Mutations in a minibinder against a PaaI family thioesterase

The site on this PaaI family thioesterase from Cytobacillus gottheilii mixes aliphatic and aromatic side chains with charged residues and exposed backbone, spread over strands, helices and loops. A binder therefore had to cover nonpolar surface without leaving the neighboring polar groups short of partners. All structures and binding outcomes described here came from computer prediction, and none was measured.

Target sequence: MMEPYIQLNANKKIPVPPIAKLIGFFPTEIKSGETTFELETKEVHFNPMGTVHGGVLSDLADAAMGLAYSTLLKENETFTTIELKINFLKPIWLTTLKAHAKVIKKGKTIGYIDCSIYDGDGAIVAMASSTCMTLTGENAKNRKLENNT

Starting binder sequence: GREQLEEIRQALLAEADKLLETPTGRNNPEFRRIVDDVQRELRAVRMDRPEAAVYSELFQLALRILRAIIRQPGSDELIKEFVPVLNLFWRN

A model of the two together, with the target as the first chain:
Amino acid sequence: MMEPYIQLNANKKIPVPPIAKLIGFFPTEIKSGETTFELETKEVHFNPMGTVHGGVLSDLADAAMGLAYSTLLKENETFTTIELKINFLKPIWLTTLKAHAKVIKKGKTIGYIDCSIYDGDGAIVAMASSTCMTLTGENAKNRKLENNT
Amino acid sequence: GREQLEEIRQALLAEADKLLETPTGRNNPEFRRIVDDVQRELRAVRMDRPEAAVYSELFQLALRILRAIIRQPGSDELIKEFVPVLNLFWRN
Repeated sequence: MMEPYIQLNANKKIPVPPIAKLIGFFPTEIKSGETTFELETKEVHFNPMGTVHGGVLSDLADAAMGLAYSTLLKENETFTTIELKINFLKPIWLTTLKAHAKVIKKGKTIGYIDCSIYDGDGAIVAMASSTCMTLTGENAKNRKLENNT
Repeated sequence: GREQLEEIRQALLAEADKLLETPTGRNNPEFRRIVDDVQRELRAVRMDRPEAAVYSELFQLALRILRAIIRQPGSDELIKEFVPVLNLFWRN
């Protein structure tokens, strides 16, 4: 059986930890179907125009929404993200970002999650949503061990 | 590296032990079964695989504990105790 990541890195060192550690965001609050993540922005997060890069915001929102959905999974379930959309509403410099994610619906197969991102003054700076597919049974159990599923 | 992943595994095992000693862990057979199962799987994780694969497996095991905690009545205190261990997956 091929492992999920070995094909990508068979002849090289295993990749560094997930993007969250590289960017620096982390969860600060977890409830059933809800999470809050924080990120202290730094100049390394800036695009060439001198504001926080949209990819940073997208990764932050995706992590918050993913963990929120994970809190509602049953023992035999996992999920994959089908779509992530984000609207960038305000340029961001040095601040503490808070991303609040809430699962709006977890159906049998399709889930929908919202995320709002706020700056240190409480202004909304981005809004995101995600559509997830819930995987069940043997597909859920085998997903963490499969290569390139 | 692998040393960091081993530290995460040991922190999860230690936290699981603490959870089993709580009133919930002593008095809820289904919660105890889930945590015991996760501990067994944590000990069995092969650390000689790509770091990303080991990381992902450890994370999924941590999420199983988190979901078991969240389903408990009055889970706020158990979540508060577990979050620092879960944060090892996000912090250096």

The 92-residue starting binder met the target mainly through its fourth and fifth helices. Each mutant was made from the best design so far, called the incumbent, and compared with it. All mutations were in the binder, and target residues are labeled as such.

Mutant 1. Gln4Glu and Ile79Thr were introduced together. Gln4, in helix 1, had grazed target Lys21, and Ile79, in helix 5, had grazed target Ile30. The calculation had no real preference between mutant and incumbent, and neither mutation was kept. Glu4 formed a salt bridge with target Lys21, Thr79 rested against target Ile30, and the binder shifted. An exposed ion pair may repay little more than the cost of displacing its water.

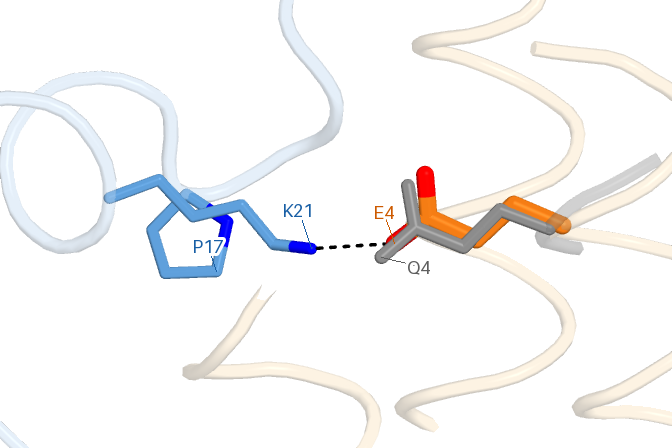
Binder mutation Gln4Glu near target Pro17 and Lys21, with the old side chain gray, the new one orange and target residues blue. The close-ups each come from a single predicted structure, whose polar contacts are dashed; some don't hold up in repeat predictions, and the text doesn't count them.

Mutant 2. Ile70Ser replaced a helix 4 side chain that had lain against target Ser32 and Thr71. The mutant was strongly disfavored by the calculation and was discarded. It could not be placed reliably on the target. Serine is small and polar, so it probably left empty the space that isoleucine had filled with nonpolar bulk.

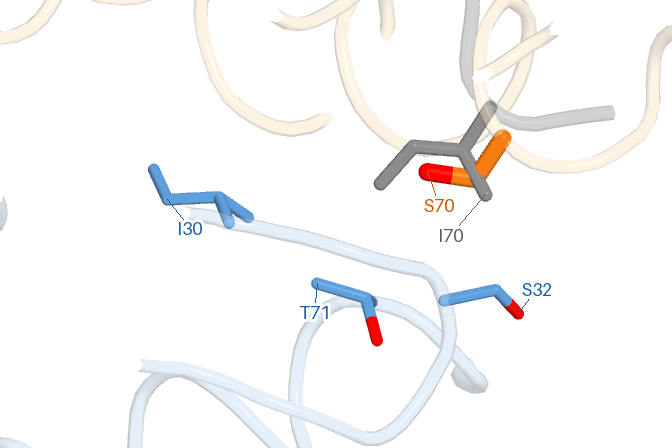
Ile70Ser shown with target Ile30, Ser32 and Thr71.

Mutant 3. Glu51Tyr altered a helix 4 residue with no consistent target contact. The result was roughly a tie, and the incumbent stayed. Tyr51 reached target Pro18, and the binder adjusted its position. Aromatic rings often stack well on proline, but this contact may have been too peripheral to matter.

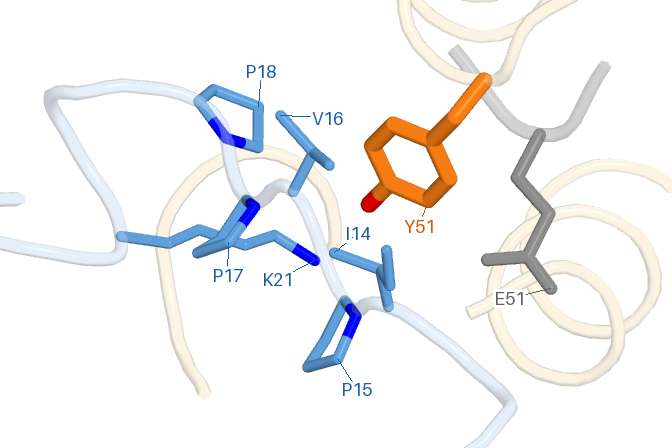
Glu51Tyr beside target Ile14, Pro15, Val16, Pro17, Pro18 and Lys21.

Mutant 4. Arg46Tyr was combined with Leu66Lys. Arg46, in a loop, had no lasting contact with the target, whereas Leu66, in helix 4, had leaned on target Ile30. The calculation heavily disfavored the pair, which was dropped. No dependable binding mode emerged. Placing a charge against an isoleucine was the likelier cause, although the two mutations were not separated.

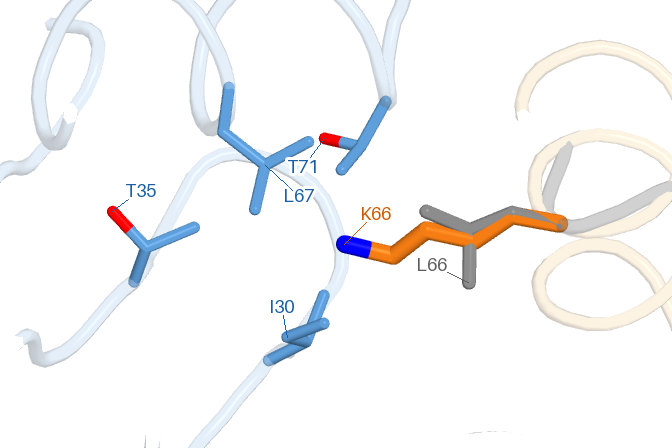
Leu66Lys, overlaid on the earlier design's pose, with target Ile30, Thr35, Leu67 and Thr71.

Mutant 5. Gln4Asn and Ile70Ala shortened two side chains, the first of which had brushed target Lys21 while the second had contacted target Ser32 and Thr71. This mutant was disfavored by a wide margin and was not retained. Its position on the target was uncertain. Together with Ile70Ser, the result suggested that position 70 needed size as well as nonpolar character, though Asn4 may have contributed.

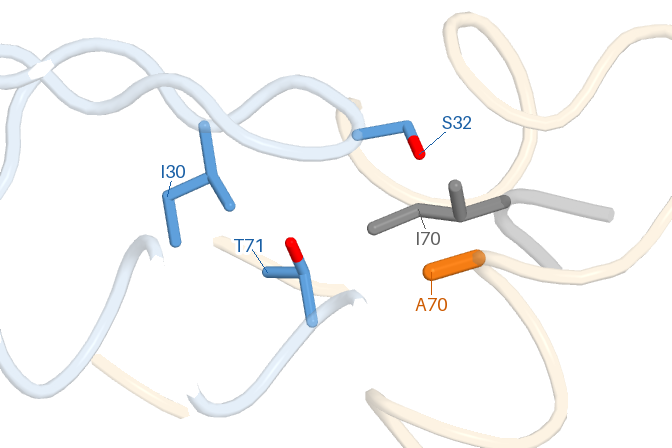
Ile70Ala with target Ile30, Ser32 and Thr71.

Mutant 6. Ile70Leu exchanged the residue lying against target Ser32 and Thr71 for its isomer. The calculation favored this mutant, and it became the incumbent. Leu70 kept the contact with target Thr71 and met target Lys31 in place of Ser32. Leucine has the bulk that serine and alanine lack, and it branches farther from the backbone than isoleucine. That shape may have fitted better between the target's strand and helix, and leucine also tends to suit a helical backbone.

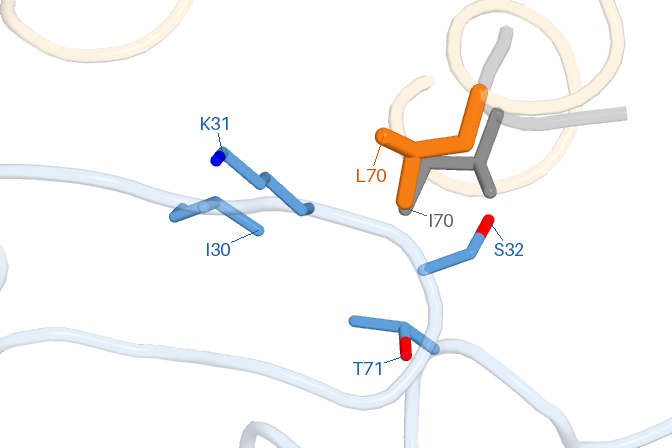
Ile70Leu among target Ile30, Lys31, Ser32 and Thr71.

Mutant 7. Phe89His changed a helix 5 residue that had made no persistent contact with the target. It was sharply disfavored by the calculation, so Phe89 remained. The prediction yielded no trustworthy arrangement of the complex. Interface contacts did not explain this result; the phenylalanine may have supported the binder's own fold in a way that the more polar histidine could not.

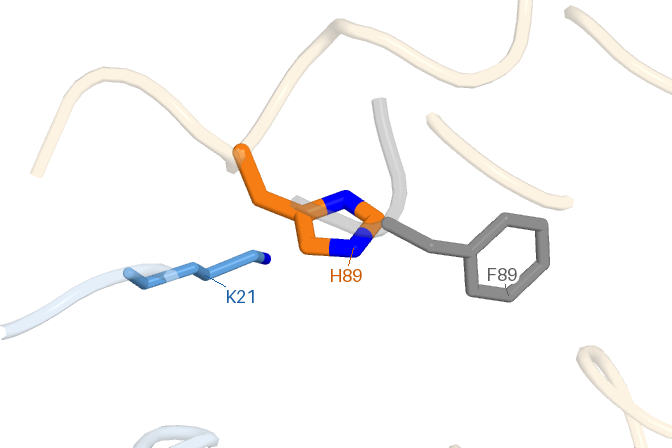
Phe89His, superimposed on the earlier design's pose, near target Lys21.

Mutant 8. Leu66Ala and Leu70Met were made together in helix 4, where Leu66 had touched target Ile30 and Leu70 had touched target Lys31 and Thr71. The calculation strongly disfavored the combination, and both leucines stayed. The binder had no well-defined placement. Alanine probably uncovered target Ile30, and flexible methionine may have filled its space less well, but neither effect was isolated.

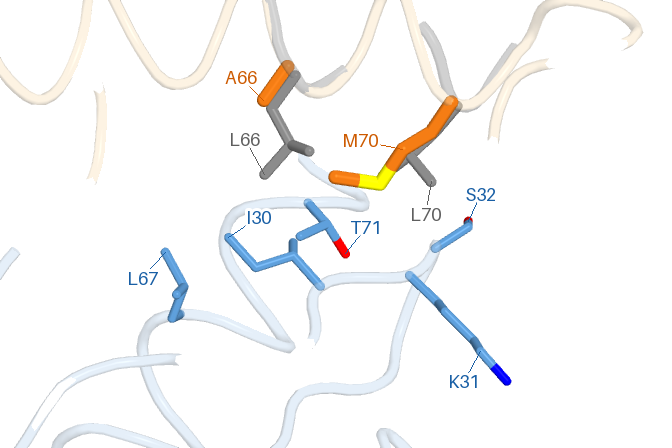
Leu70Met and Leu66Ala with target Ile30, Lys31, Ser32, Leu67 and Thr71.

Mutant 9. Glu15Arg was paired with Val83Ile. Glu15, in helix 1, had no regular target partner, while Val83, in helix 5, had sat against target Ile30. The pair was favored by the calculation, and both mutations were carried forward. Ile83 contacted target Glu29 as well as Ile30, binder Ile79 settled onto target Ile30, and Arg15 found no regular partner. Fuller coverage of the strand by the extra carbon at position 83 was a plausible reason, although an indirect effect of the charge reversal could not be excluded.

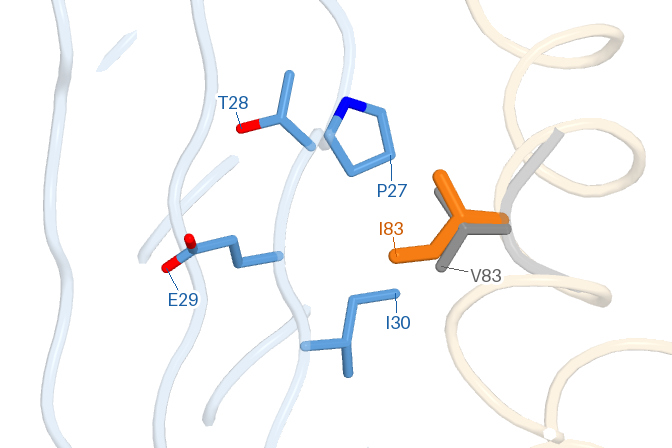
Val83Ile alongside target Pro27, Thr28, Glu29 and Ile30.

Mutant 10. Leu63Met and Arg67Val both fell in helix 4. Leu63 had contacted target Ser70, and Arg67 had hydrogen-bonded to the backbone of target Ser70 and Leu73 while lying against target Thr71 and Leu73. The mutant was heavily disfavored and was set aside. Met63 spread across target Leu67, Ser70 and Thr71, but Val67 retained only target Thr71. Binder Leu70 gained target Ser32, and binder Asn87 lost a contact with target Phe26. The added packing apparently did not make up for the arginine's hydrogen bonds.

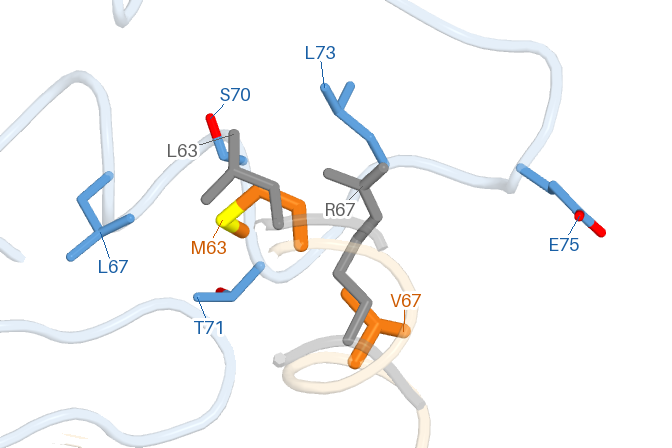
Arg67Val and Leu63Met with target Leu67, Ser70, Thr71, Leu73 and Glu75.

Mutant 11. Arg46Lys exchanged one positive side chain for another at a loop position without a steady target partner. The calculation was essentially indifferent, and Arg46 was kept. Lys46 likewise stayed clear of the interface. Elsewhere, binder Ala52 met target Ile14, and binder Asn87 parted from target Phe26. Little change was to be expected from so conservative a mutation.

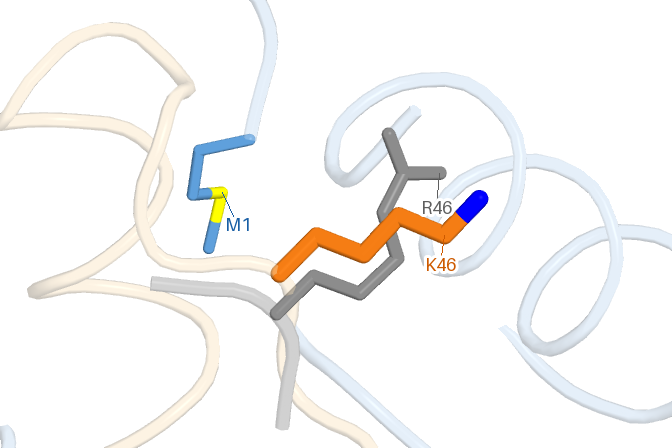
Arg46Lys shown with target Met1.

Mutant 12. Arg67Ser, made alone, replaced the side chain that had bonded to the backbone of target Ser70 and Leu73 and lain along target Thr71 and Leu73. The calculation disfavored it by a large margin, and the incumbent stood. Ser67 only skimmed target Leu73, and the binder moved. Serine can donate a hydrogen bond, but it evidently lacked the reach to serve the backbone carbonyls at the end of this target helix.

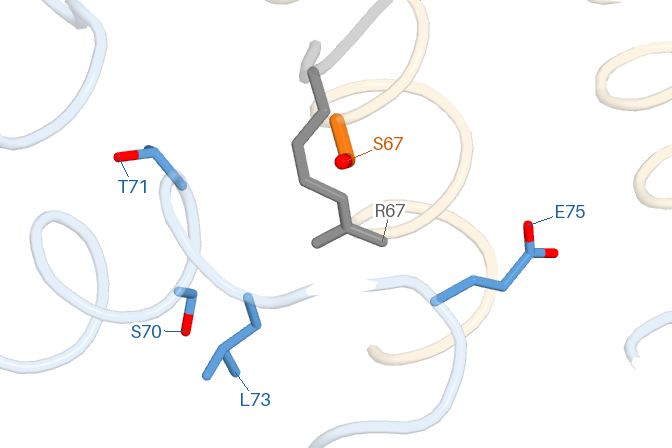
Arg67Ser with target Ser70, Thr71, Leu73 and Glu75.

Mutant 13. Arg67Thr was combined with Arg71Lys in helix 4. Arg67 had supplied the hydrogen bonds to target Ser70 and Leu73, and Arg71 had lightly touched target Leu73. The mutant was disfavored by the calculation and was not adopted. Thr67 contacted only target Thr71, Lys71 had no consistent partner, and the binder shifted. Loss of the backbone hydrogen bonds was again the probable cause, but the contacts did not explain why the penalty was milder than in the valine mutant.

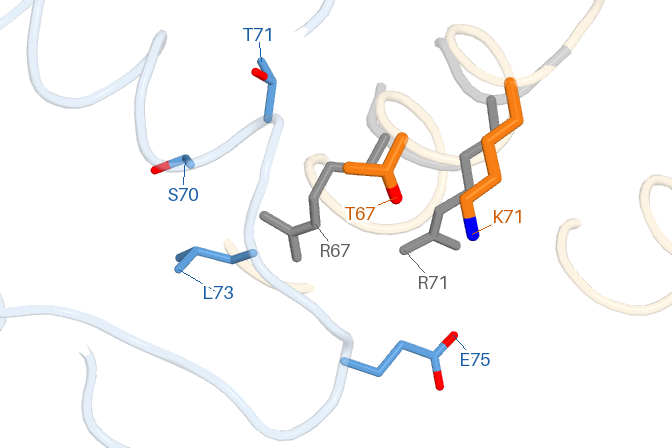
Arg67Thr and Arg71Lys near target Ser70, Thr71, Leu73 and Glu75.

Mutant 14. Trp90Tyr changed the helix 5 residue that had rested on target Phe25, Phe26, Pro27 and Phe37. The calculation favored the tyrosine, and this mutant took over as incumbent. Tyr90 gave up target Phe25, kept the other contacts and gained target Ala20, while its backbone formed a hydrogen bond with the backbone of target Lys21. The smaller ring may have preserved the aromatic packing while letting the main chains approach more closely.

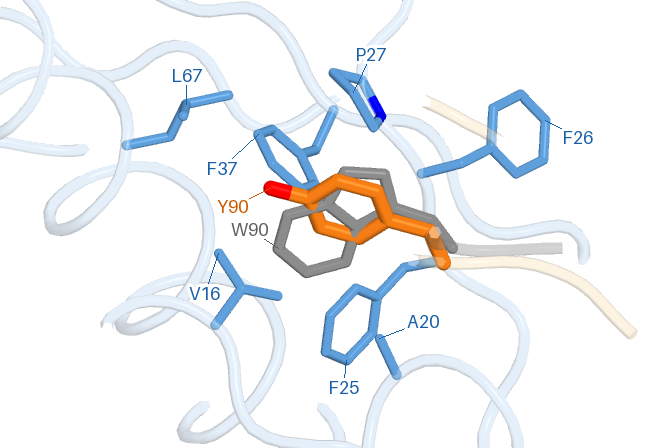
Trp90Tyr among target Val16, Ala20, Phe25, Phe26, Pro27, Phe37 and Leu67.

Mutant 15. Phe89Ser replaced a ring that, in this incumbent, just brushed target Lys21. It was strongly disfavored by the calculation and was discarded. Ser89 held no steady contact, and the binder changed position. Losing so faint a contact seemed insufficient to explain the outcome. As with histidine, a polar replacement may have disturbed the binder's own packing next to Tyr90.

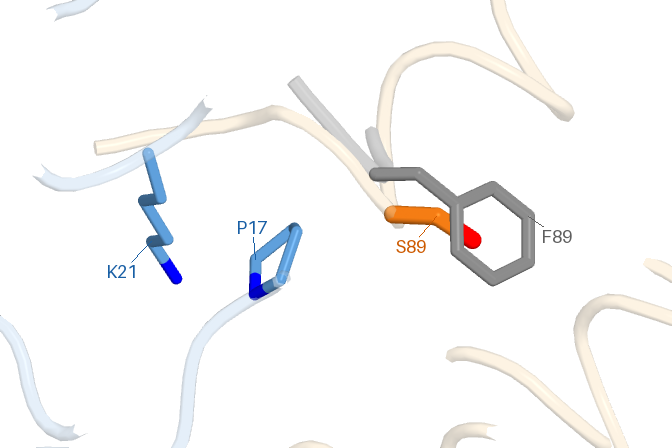
Phe89Ser near target Pro17 and Lys21.

Mutant 16. Leu86Tyr enlarged a helix 5 residue that had only grazed target Pro27, Ile30 and Leu67. The calculation disfavored the change, and Leu86 stayed. Tyr86 pressed against the same residues, but the binder shifted. Binder Tyr90 lost its backbone hydrogen bond to target Lys21 and binder Arg91 left target Phe26, although binder Asn92 gained a hydrogen bond to the backbone of target Lys21. The larger ring probably improved local packing at the cost of displacing the end of the helix.

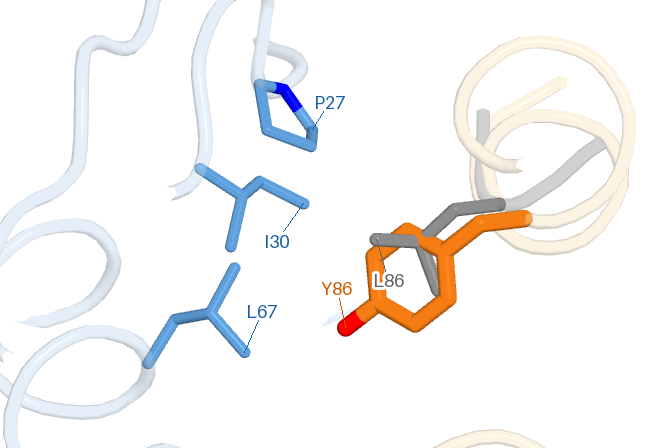
Leu86Tyr with target Pro27, Ile30 and Leu67.

Mutant 17. Ile79Thr was made alone, at a position that now lay against target Ile30. It was neither favored nor disfavored to any clear degree, and Ile79 was retained. Thr79 maintained the contact, while the binder shifted and binder Leu70 lost touch with target Ile30. Threonine shares isoleucine's branching and keeps a methyl group, which may have sufficed here.

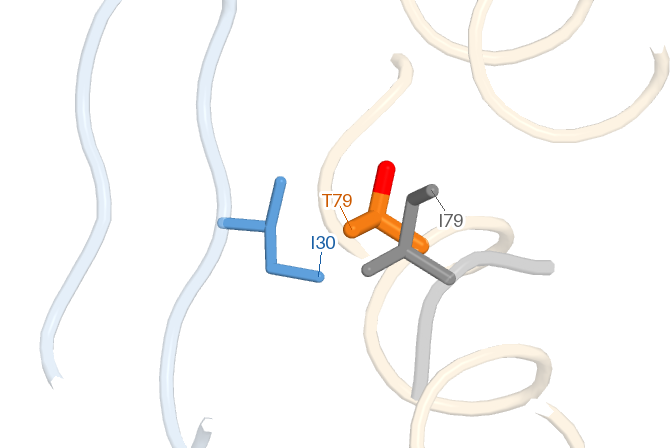
Ile79Thr beside target Ile30.

The best design overall was mutant 14, which carried Glu15Arg, Ile70Leu, Val83Ile and Trp90Tyr. The calculation strongly favored it over the starting binder, and its interface was predicted with confidence.

Final binder sequence: GREQLEEIRQALLARADKLLETPTGRNNPEFRRIVDDVQRELRAVRMDRPEAAVYSELFQLALRILRAILRQPGSDELIKEFIPVLNLFYRN

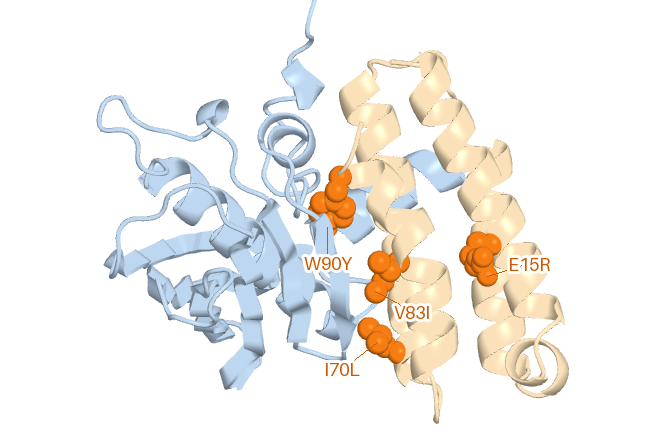
The whole final complex, with the target pale blue, the binder pale orange and side chains that differ from the start as orange spheres.

The predictions favored a binder that surrounded target Ile30 with branched aliphatic side chains: Leu66, Leu70, Ile79 and Ile83. Position 70, which also met target Lys31 and Thr71, did best with leucine, while position 79 tolerated threonine. At position 90, tyrosine was preferred to tryptophan against target Ala20, Phe26, Pro27 and Phe37.

The favored design flanked this packing with polar anchors. Position 67 appeared to need a long hydrogen-bond donor, arginine, to reach the backbone of target Ser70 and Leu73. Binder Asn87 bonded to the backbone of target Pro27, and binder Arg64 paired with target Glu75, although neither was varied.

The predictions argued against short side chains at binder positions 67 and 70, tyrosine at 86, and polar replacements for Phe89, despite its minimal target contact. Charged or small residues at 66 were also suspect, though tested only alongside other mutations. New contacts at the margins, from positions 4 and 51, brought no clear predicted gain.